# Nanobody design against a DUF2442 domain-containing protein

The target was a DUF2442 domain-containing protein from Accumulibacter sp., possibly a single domain of it.

Target sequence: MDWEVLEARVLEHGRFHVKFADGLEGTVRFAPTAYRGVFAKLRDPEMFRQLYVNGYFVTWPGELDLAPDAMHHFIKESGEWLLQ

Starting nanobody, numbered sequentially along the chain: QVQLQESGGGLVAAGGSLRLSCAASGNTSGIFAMGWYRQAPGKERELVASILNGGGTRYADSVKGRFTISRDNAKNTVYLAMASLKPEDTAVYYCAARARLDGSDVPGMYQRKRYWGQGTQVTVSS

All structures and binding outcomes here were computed rather than measured.

## CDR3 backbone and the CDR2 flank

The first mutant changed binder glycine 103 to glutamine and glycine 108 to arginine, and it looked like a large step backward in predicted binding. In the starting design, these CDR3 glycines made backbone hydrogen bonds with target Val38 and Ala67, respectively. The mutant had no reliable pose. Larger side chains may have crowded the interface or restricted the loop's shape, though neither mutation was tested alone.

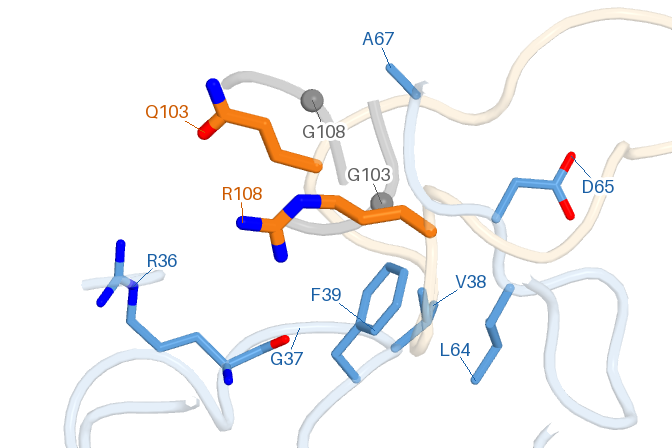
Glycine 103 to glutamine and glycine 108 to arginine, overlaid on the earlier pose near target Val38 and Ala67, with old side chains gray, new ones orange and target residues blue. Each close-up shows one of several predicted models, with close polar atoms joined by dashes; a bond that most other predictions lack is treated as absent in the text.

With leucine 52 to glutamine, threonine 57 to isoleucine and arginine 114 to aspartate, the binder was predicted to bind more avidly. In CDR2, Leu52 had made no stable contact, whereas Gln52 lay against target Trp3 and Tyr56 and hydrogen-bonded to the latter. An amide suits such a site because it can rest on aromatic rings while offering a polar partner. Binder positions 57 and 114 had no lasting contacts before or after.

Elsewhere, binder Arg58 gained a salt bridge to target Glu4 and packing against Tyr56, binder Arg98 met target Phe57, and binder Arg112 lost its salt bridge to target Glu63. Gln52 was a plausible but unproven source of the gain. This became the best design so far, with all three mutations carried forward.

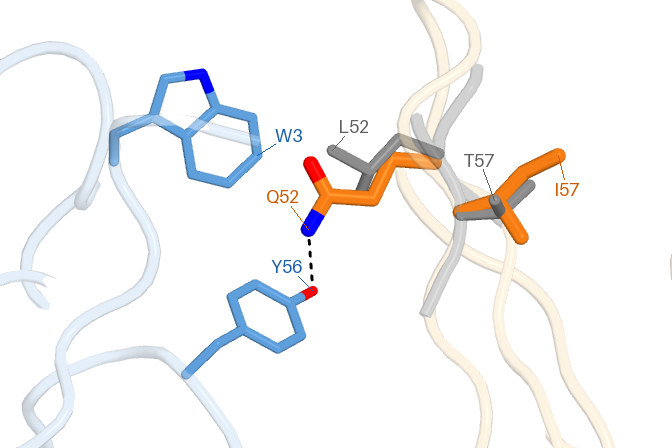
Leucine 52 to glutamine and threonine 57 to isoleucine, with target Trp3 and Tyr56 and the old binder overlaid on the new pose.

Once glycine 108 to glutamate and tyrosine 110 to serine were introduced, the nanobody became a weaker binder in the prediction. Both positions kept their backbone hydrogen bonds, to target Ala67 and Asp65 respectively, and Glu108 added contacts with target Ala70 and Trp81. Ser110, however, lacked the tyrosine ring's packing against Asp65 and Ala67. That loss, or a new charge beside nonpolar residues, could explain the decline. Both mutations were dropped.

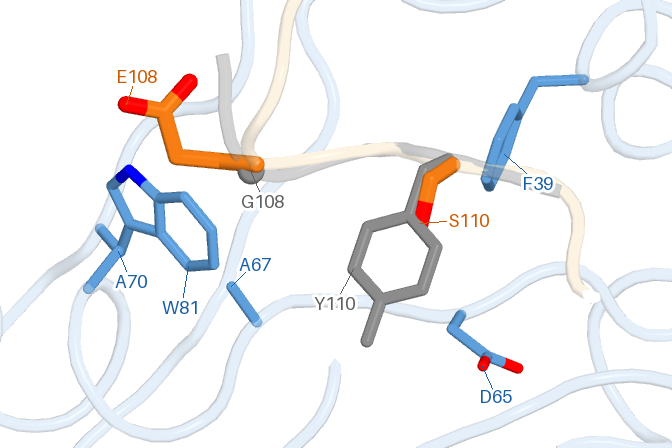
Glycine 108 to glutamate and tyrosine 110 to serine, near target Asp65, Ala67, Ala70 and Trp81.

## Acidic patches and the Tyr56 surface

For arginine 58 to glycine with arginine 112 to lysine, the computed effect was a large reduction in target engagement. Binder Arg58 had touched target Met1 and Tyr56 and formed a salt bridge with Glu4. Binder Arg112 had rested against target Phe57, with a backbone hydrogen bond to Glu63 and a salt bridge to Asp65. No dependable pose remained. Glycine removes the side chain entirely, while lysine keeps the charge but lacks arginine's flat guanidinium group, so either could have mattered.

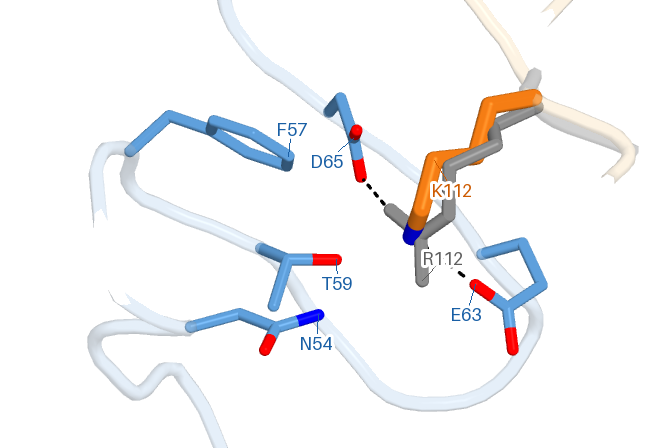
Arginine 112 to lysine, near target Phe57, Glu63 and Asp65.

The mutant combining glutamine 52 to isoleucine, serine 104 to isoleucine, aspartate 105 to glutamate and aspartate 114 to methionine looked like a step backward in modelled affinity. Ile52 still touched target Tyr56 but lost the hydrogen bond and the Trp3 contact. Binder Arg58 also lost its salt bridge to target Glu4, although binder Phe32 gained contact with target Phe57. Binder positions 104 and 114 remained without stable partners, and 105 only grazed target Arg36 as before. The loss of polar contacts around CDR2 was the likeliest explanation, and the mutant was set aside.

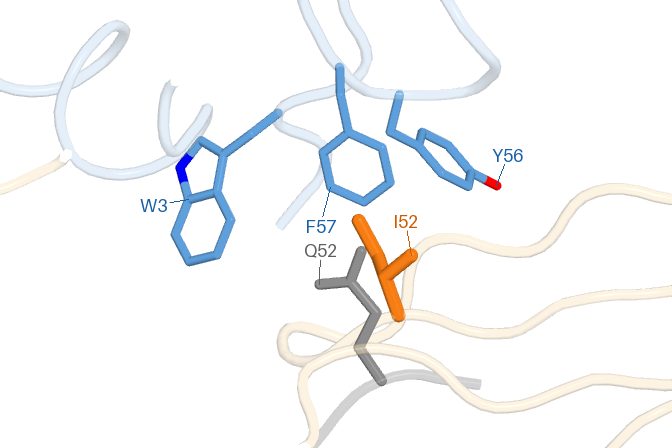
Glutamine 52 to isoleucine, near target Trp3, Tyr56 and Phe57.

With isoleucine 57 to threonine and glutamine 111 to aspartate, the binder was expected to bind far less avidly. Binder Gln111 had lain against target Val38 and Leu64 while hydrogen-bonding to the backbone of Gly62. The mutant could not be placed with confidence. Ile57 had no stable contact, and the starting design had tolerated threonine there, so suspicion fell on Asp111. Aspartate is shorter than glutamine and would bring a charge to a nonpolar patch close to target Glu63.

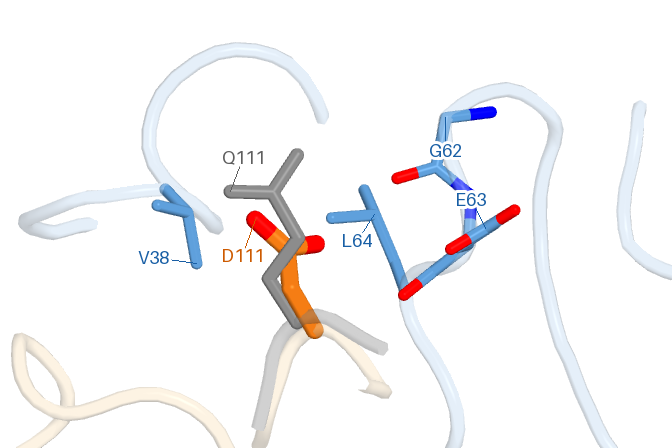
Glutamine 111 to aspartate, near target Val38, Gly62, Glu63 and Leu64.

Once isoleucine 57 to threonine and arginine 58 to tyrosine were introduced, the nanobody became a tighter binder by prediction. Tyr58 gave up the salt bridge and packed against target Glu4, Gly55 and Tyr56, while Thr57 merely brushed target Met1. Target Tyr56 also gained packing from binder framework residue Leu47 and a hydrogen bond from binder Arg98. A broad ring apparently suited this surface better than a charge pair did. Both mutations entered the best design so far.

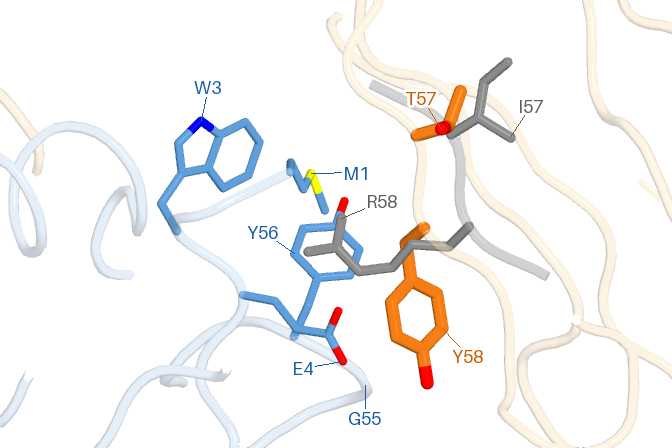
Arginine 58 to tyrosine and isoleucine 57 to threonine, near target Met1, Glu4, Gly55 and Tyr56.

## The hydrophobic pocket and its rim

For aspartate 105 to tyrosine, valine 106 to tryptophan and methionine 109 to isoleucine, predicted target engagement was sharply reduced. Binder Met109 had nestled among target Phe30, Phe39, Leu66 and Leu83. Binder Asp105 had formed a salt bridge with target Arg36, and Val106 had lightly touched target Arg36, Leu83 and Gln84. No convincing pose was found. Branched isoleucine may have fitted the pocket less well than flexible methionine, but two new aromatics nearby could also have disrupted the loop.

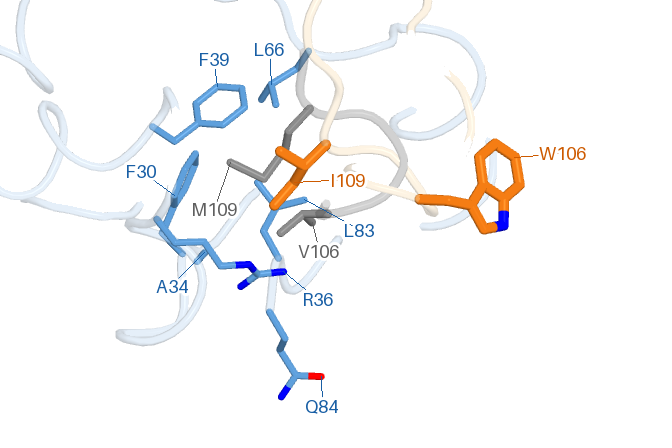
Methionine 109 to isoleucine and valine 106 to tryptophan, near target Phe30, Phe39, Leu66, Leu83 and Gln84.

The serine 104 to aspartate and aspartate 105 to glutamate mutant honestly looked like a wash in the prediction. Ser104 had packed against target Phe39, whereas Asp104 only skimmed target Arg36 and Gly37. Glu105 replaced the salt bridge to Arg36 with a glancing contact. That salt bridge therefore seemed to contribute little, and the best design so far stayed unchanged.

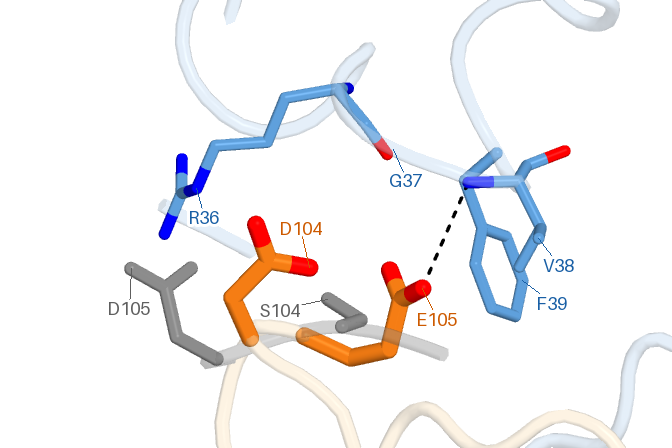
Aspartate 105 to glutamate and serine 104 to aspartate, near target Arg36, Gly37 and Phe39.

With arginine 98 to aspartate, glycine 103 to asparagine, aspartate 105 to glutamate and valine 106 to lysine, the binder was computed to bind more avidly. Lys106 reached target Gln84, packing against it and hydrogen-bonding to its backbone. A long, positively charged side chain is a reasonable partner for the end of a chain. The other three mutations left no stable contacts, giving up a hydrogen bond to target Tyr56 from position 98, light contact with Gly37 and Val38 from 103, and the Arg36 salt bridge from 105. Lys106 was the visible gain, though its share was not isolated. All four joined the best design so far.

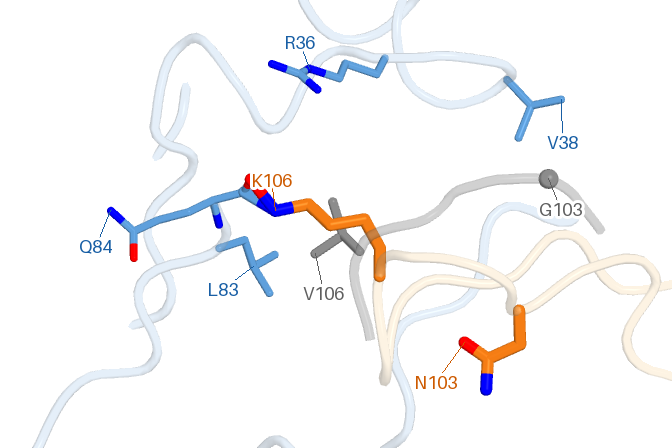
Valine 106 to lysine and glycine 103 to asparagine, near target Arg36, Val38, Leu83 and Gln84.

Once threonine 57 to isoleucine and serine 104 to aspartate were introduced, the modelled binder was neither tighter nor weaker. Position 57 brushed target Met1 with either side chain. Asp104 gained a faint contact with target Arg36, which binder Lys106 now also packed against. Neither mutation was kept. The apparent indifference at position 57 suggested that Tyr58 had driven the earlier CDR2 gain.

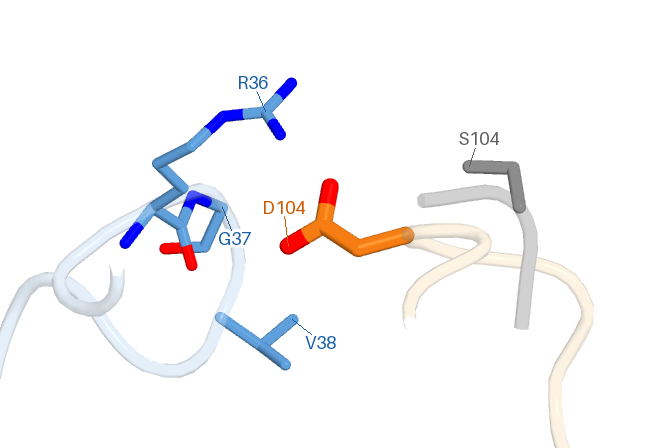
Serine 104 to aspartate near target Arg36, Gly37 and Val38, with the old binder overlaid on the new pose.

## Contacts spanning CDR2 and CDR3

For glycine 56 to phenylalanine, tyrosine 58 to phenylalanine, arginine 100 to asparagine and methionine 109 to tryptophan, the expected effect on target engagement was a steep fall. Binder Gly56 and Arg100 had only grazed target Met1 and Ala67, respectively, while Tyr58 and Met109 were closely packed. The mutant yielded no trustworthy pose. Tryptophan may have been too large for the Met109 pocket, but added bulk at 56 or the missing hydroxyl at 58 could not be excluded.

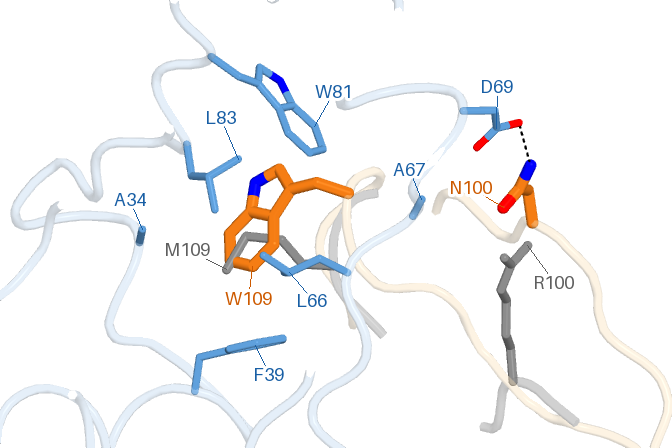
Methionine 109 to tryptophan and arginine 100 to asparagine, near target Phe39, Leu66, Ala67 and Leu83.

The mutant with glutamine 52 to isoleucine, lysine 106 to isoleucine and glutamine 111 to arginine looked like a major step backward in computed binding. Ile52 touched target Met1 and Trp3 but left Tyr56, as did binder Leu47 and Tyr58. Ile106 traded the target Gln84 hydrogen bond for packing against Ala34 and Arg36. Arg111 kept target Val38, but exchanged Leu64 for Phe39 and the Gly62 backbone for that of Glu63. The new contacts apparently could not compensate, particularly for the losses around target Tyr56, and the mutant was discarded.

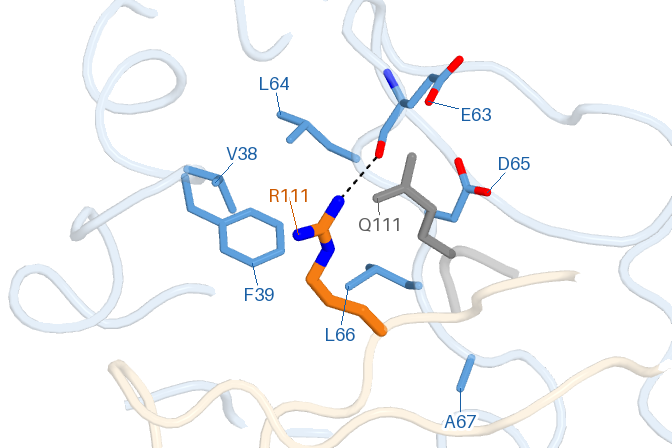
Glutamine 111 to arginine near target Val38, Phe39, Glu63 and Leu64, with the old binder overlaid on the new pose.

With serine 50 to asparagine, tyrosine 58 to asparagine, methionine 109 to leucine and aspartate 114 to tyrosine, the binder was predicted to bind much less avidly. Ser50 and Asp114 had made only marginal contacts, with target Tyr56 and Glu63 respectively. No reliable pose emerged. Asn58 removed a well-packed ring and Leu109 put a branched side chain in the pocket, so either might have been responsible.

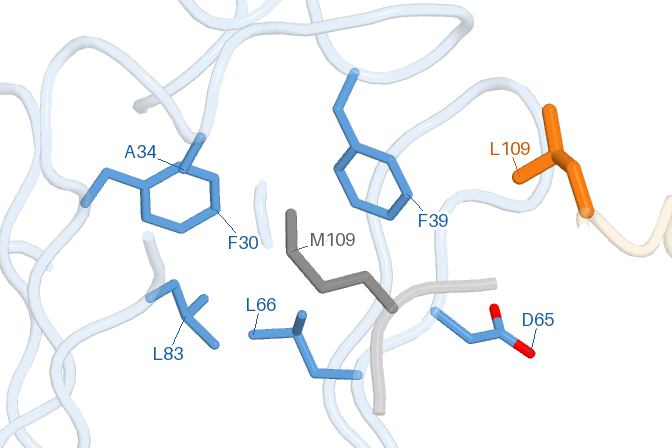
Methionine 109 to leucine, overlaid on the earlier pose near target Phe30, Phe39, Leu66 and Leu83.

Once asparagine 53 to serine and serine 104 to aspartate were introduced, predicted affinity stayed about the same. Binder position 53 had no stable partner with either residue. Asp104 again skimmed target Arg36, and binder Lys106 again packed against it. Both mutated sites appeared peripheral, and neither mutation was retained.

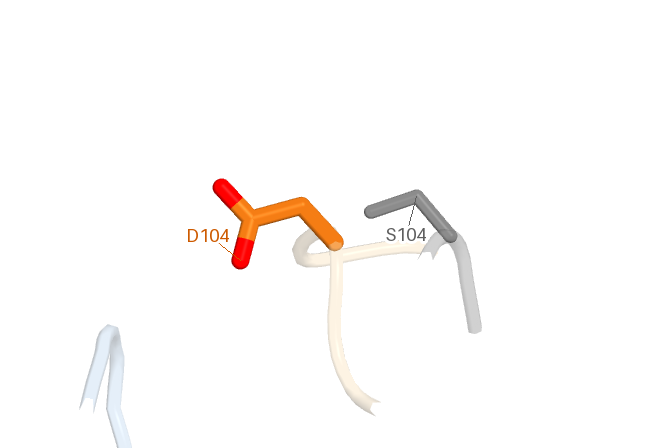
Serine 104 to aspartate, with the old binder overlaid on the new pose and no target residue close enough to draw.

## The target strand around Asp65

For threonine 57 to isoleucine, glycine 108 to tyrosine, tyrosine 110 to asparagine and arginine 112 to tyrosine, modelled target engagement was greatly reduced. Binder residues 108, 110 and 112 had made backbone hydrogen bonds with target Ala67, Asp65 and Glu63, respectively. The mutant had no credible pose. Since Ile57 had been tolerated before, the likely causes were added bulk at 108, the lost ring at 110 or the loss of Arg112's salt bridge to Asp65.

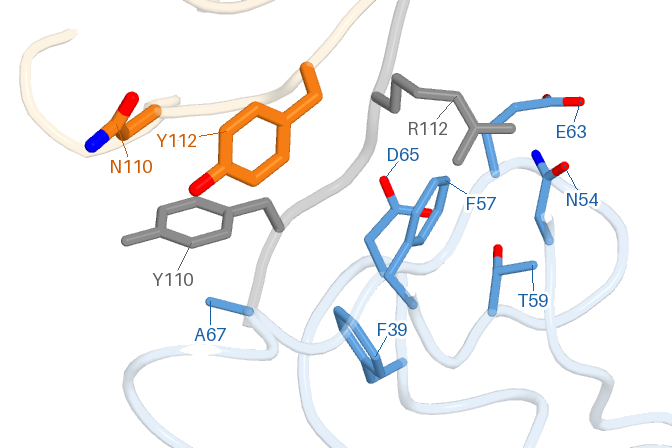
Arginine 112 to tyrosine and tyrosine 110 to asparagine, overlaid on the earlier pose near target Phe57, Glu63, Asp65 and Ala67.

The glycine 108 to serine, tyrosine 110 to tryptophan and arginine 112 to glycine mutant looked like a large step backward in the prediction. It altered the same backbone-bonded stretch and likewise could not be placed reliably. Ser108 was small and Trp110 still aromatic, which made the loss of Arg112's charge and packing the leading suspect, though an unconfirmed one.

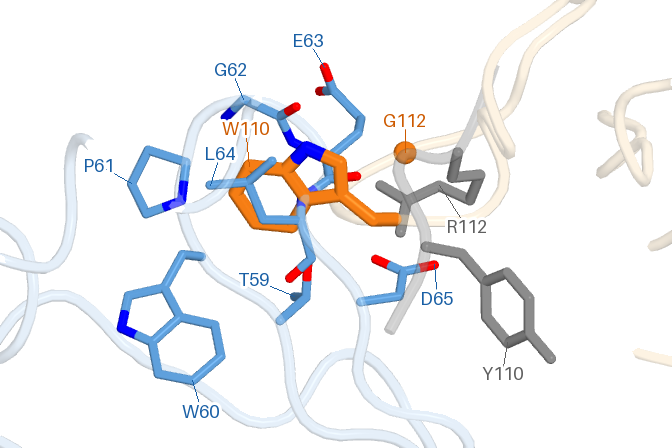
Tyrosine 110 to tryptophan and arginine 112 to glycine, overlaid on the earlier pose near target Glu63, Leu64 and Asp65.

## The complete interface

The best design overall carried Gln52, Tyr58, Asp98, Asn103, Glu105, Lys106 and Asp114, with position 57 back at threonine. It was predicted to bind far better than the starting nanobody, and its modelled interface was moderately confident.

Final sequence: QVQLQESGGGLVAAGGSLRLSCAASGNTSGIFAMGWYRQAPGKERELVASIQNGGGTYYADSVKGRFTISRDNAKNTVYLAMASLKPEDTAVYYCAADARLDNSEKPGMYQRKDYWGQGTQVTVSS

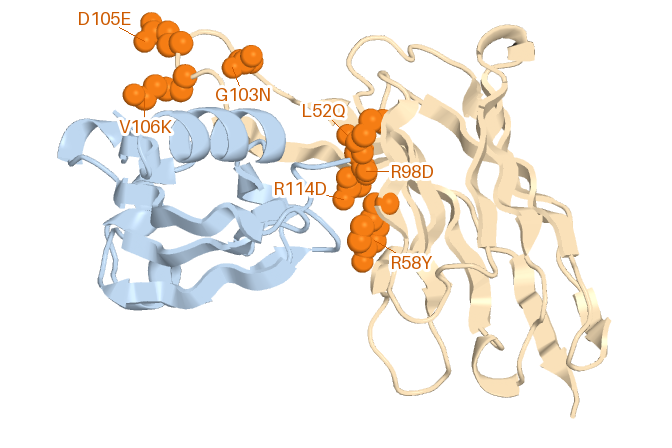
The whole final complex, with the target pale blue, the binder pale orange and side chains that differ from the start as orange spheres.

## What this target wants from a binder

The predictions favored an intact CDR3 core, with binder Gly108, Tyr110 and Arg112 hydrogen-bonded through the backbone along target residues 63 to 67. Their preferred chemistry was no side chain at 108, a ring against target Ala67 at 110, and a guanidinium paired with target Asp65 at 112. Between them, flexible, nonpolar Met109 filled the pocket of target Phe30, Phe39, Leu66 and Leu83, and neutral Gln111 reached across target Val38 and Leu64 to the Gly62 backbone.

Around that core, the predictions favored surrounding target Tyr56 with a hydrogen-bonding amide at binder position 52, a tyrosine ring at 58 and framework Leu47. Binder Tyr37 added a hydrogen bond to target Asn54, and Lys106 supplied a long hydrogen-bond donor for target Gln84. Binder positions 53, 57, 104 and 105 tolerated modest changes, and the salt bridges to target Glu4 and Arg36 appeared dispensable.

The predictions argued against isoleucine at binder position 52, small residues at 58, branched or bulky residues at 109, charge at 111 and replacing Arg112. Every mutant that altered positions 108 to 112 lost predicted binding, but each carried several mutations, so the evidence was firmer for preserving that stretch than for any single residue in it.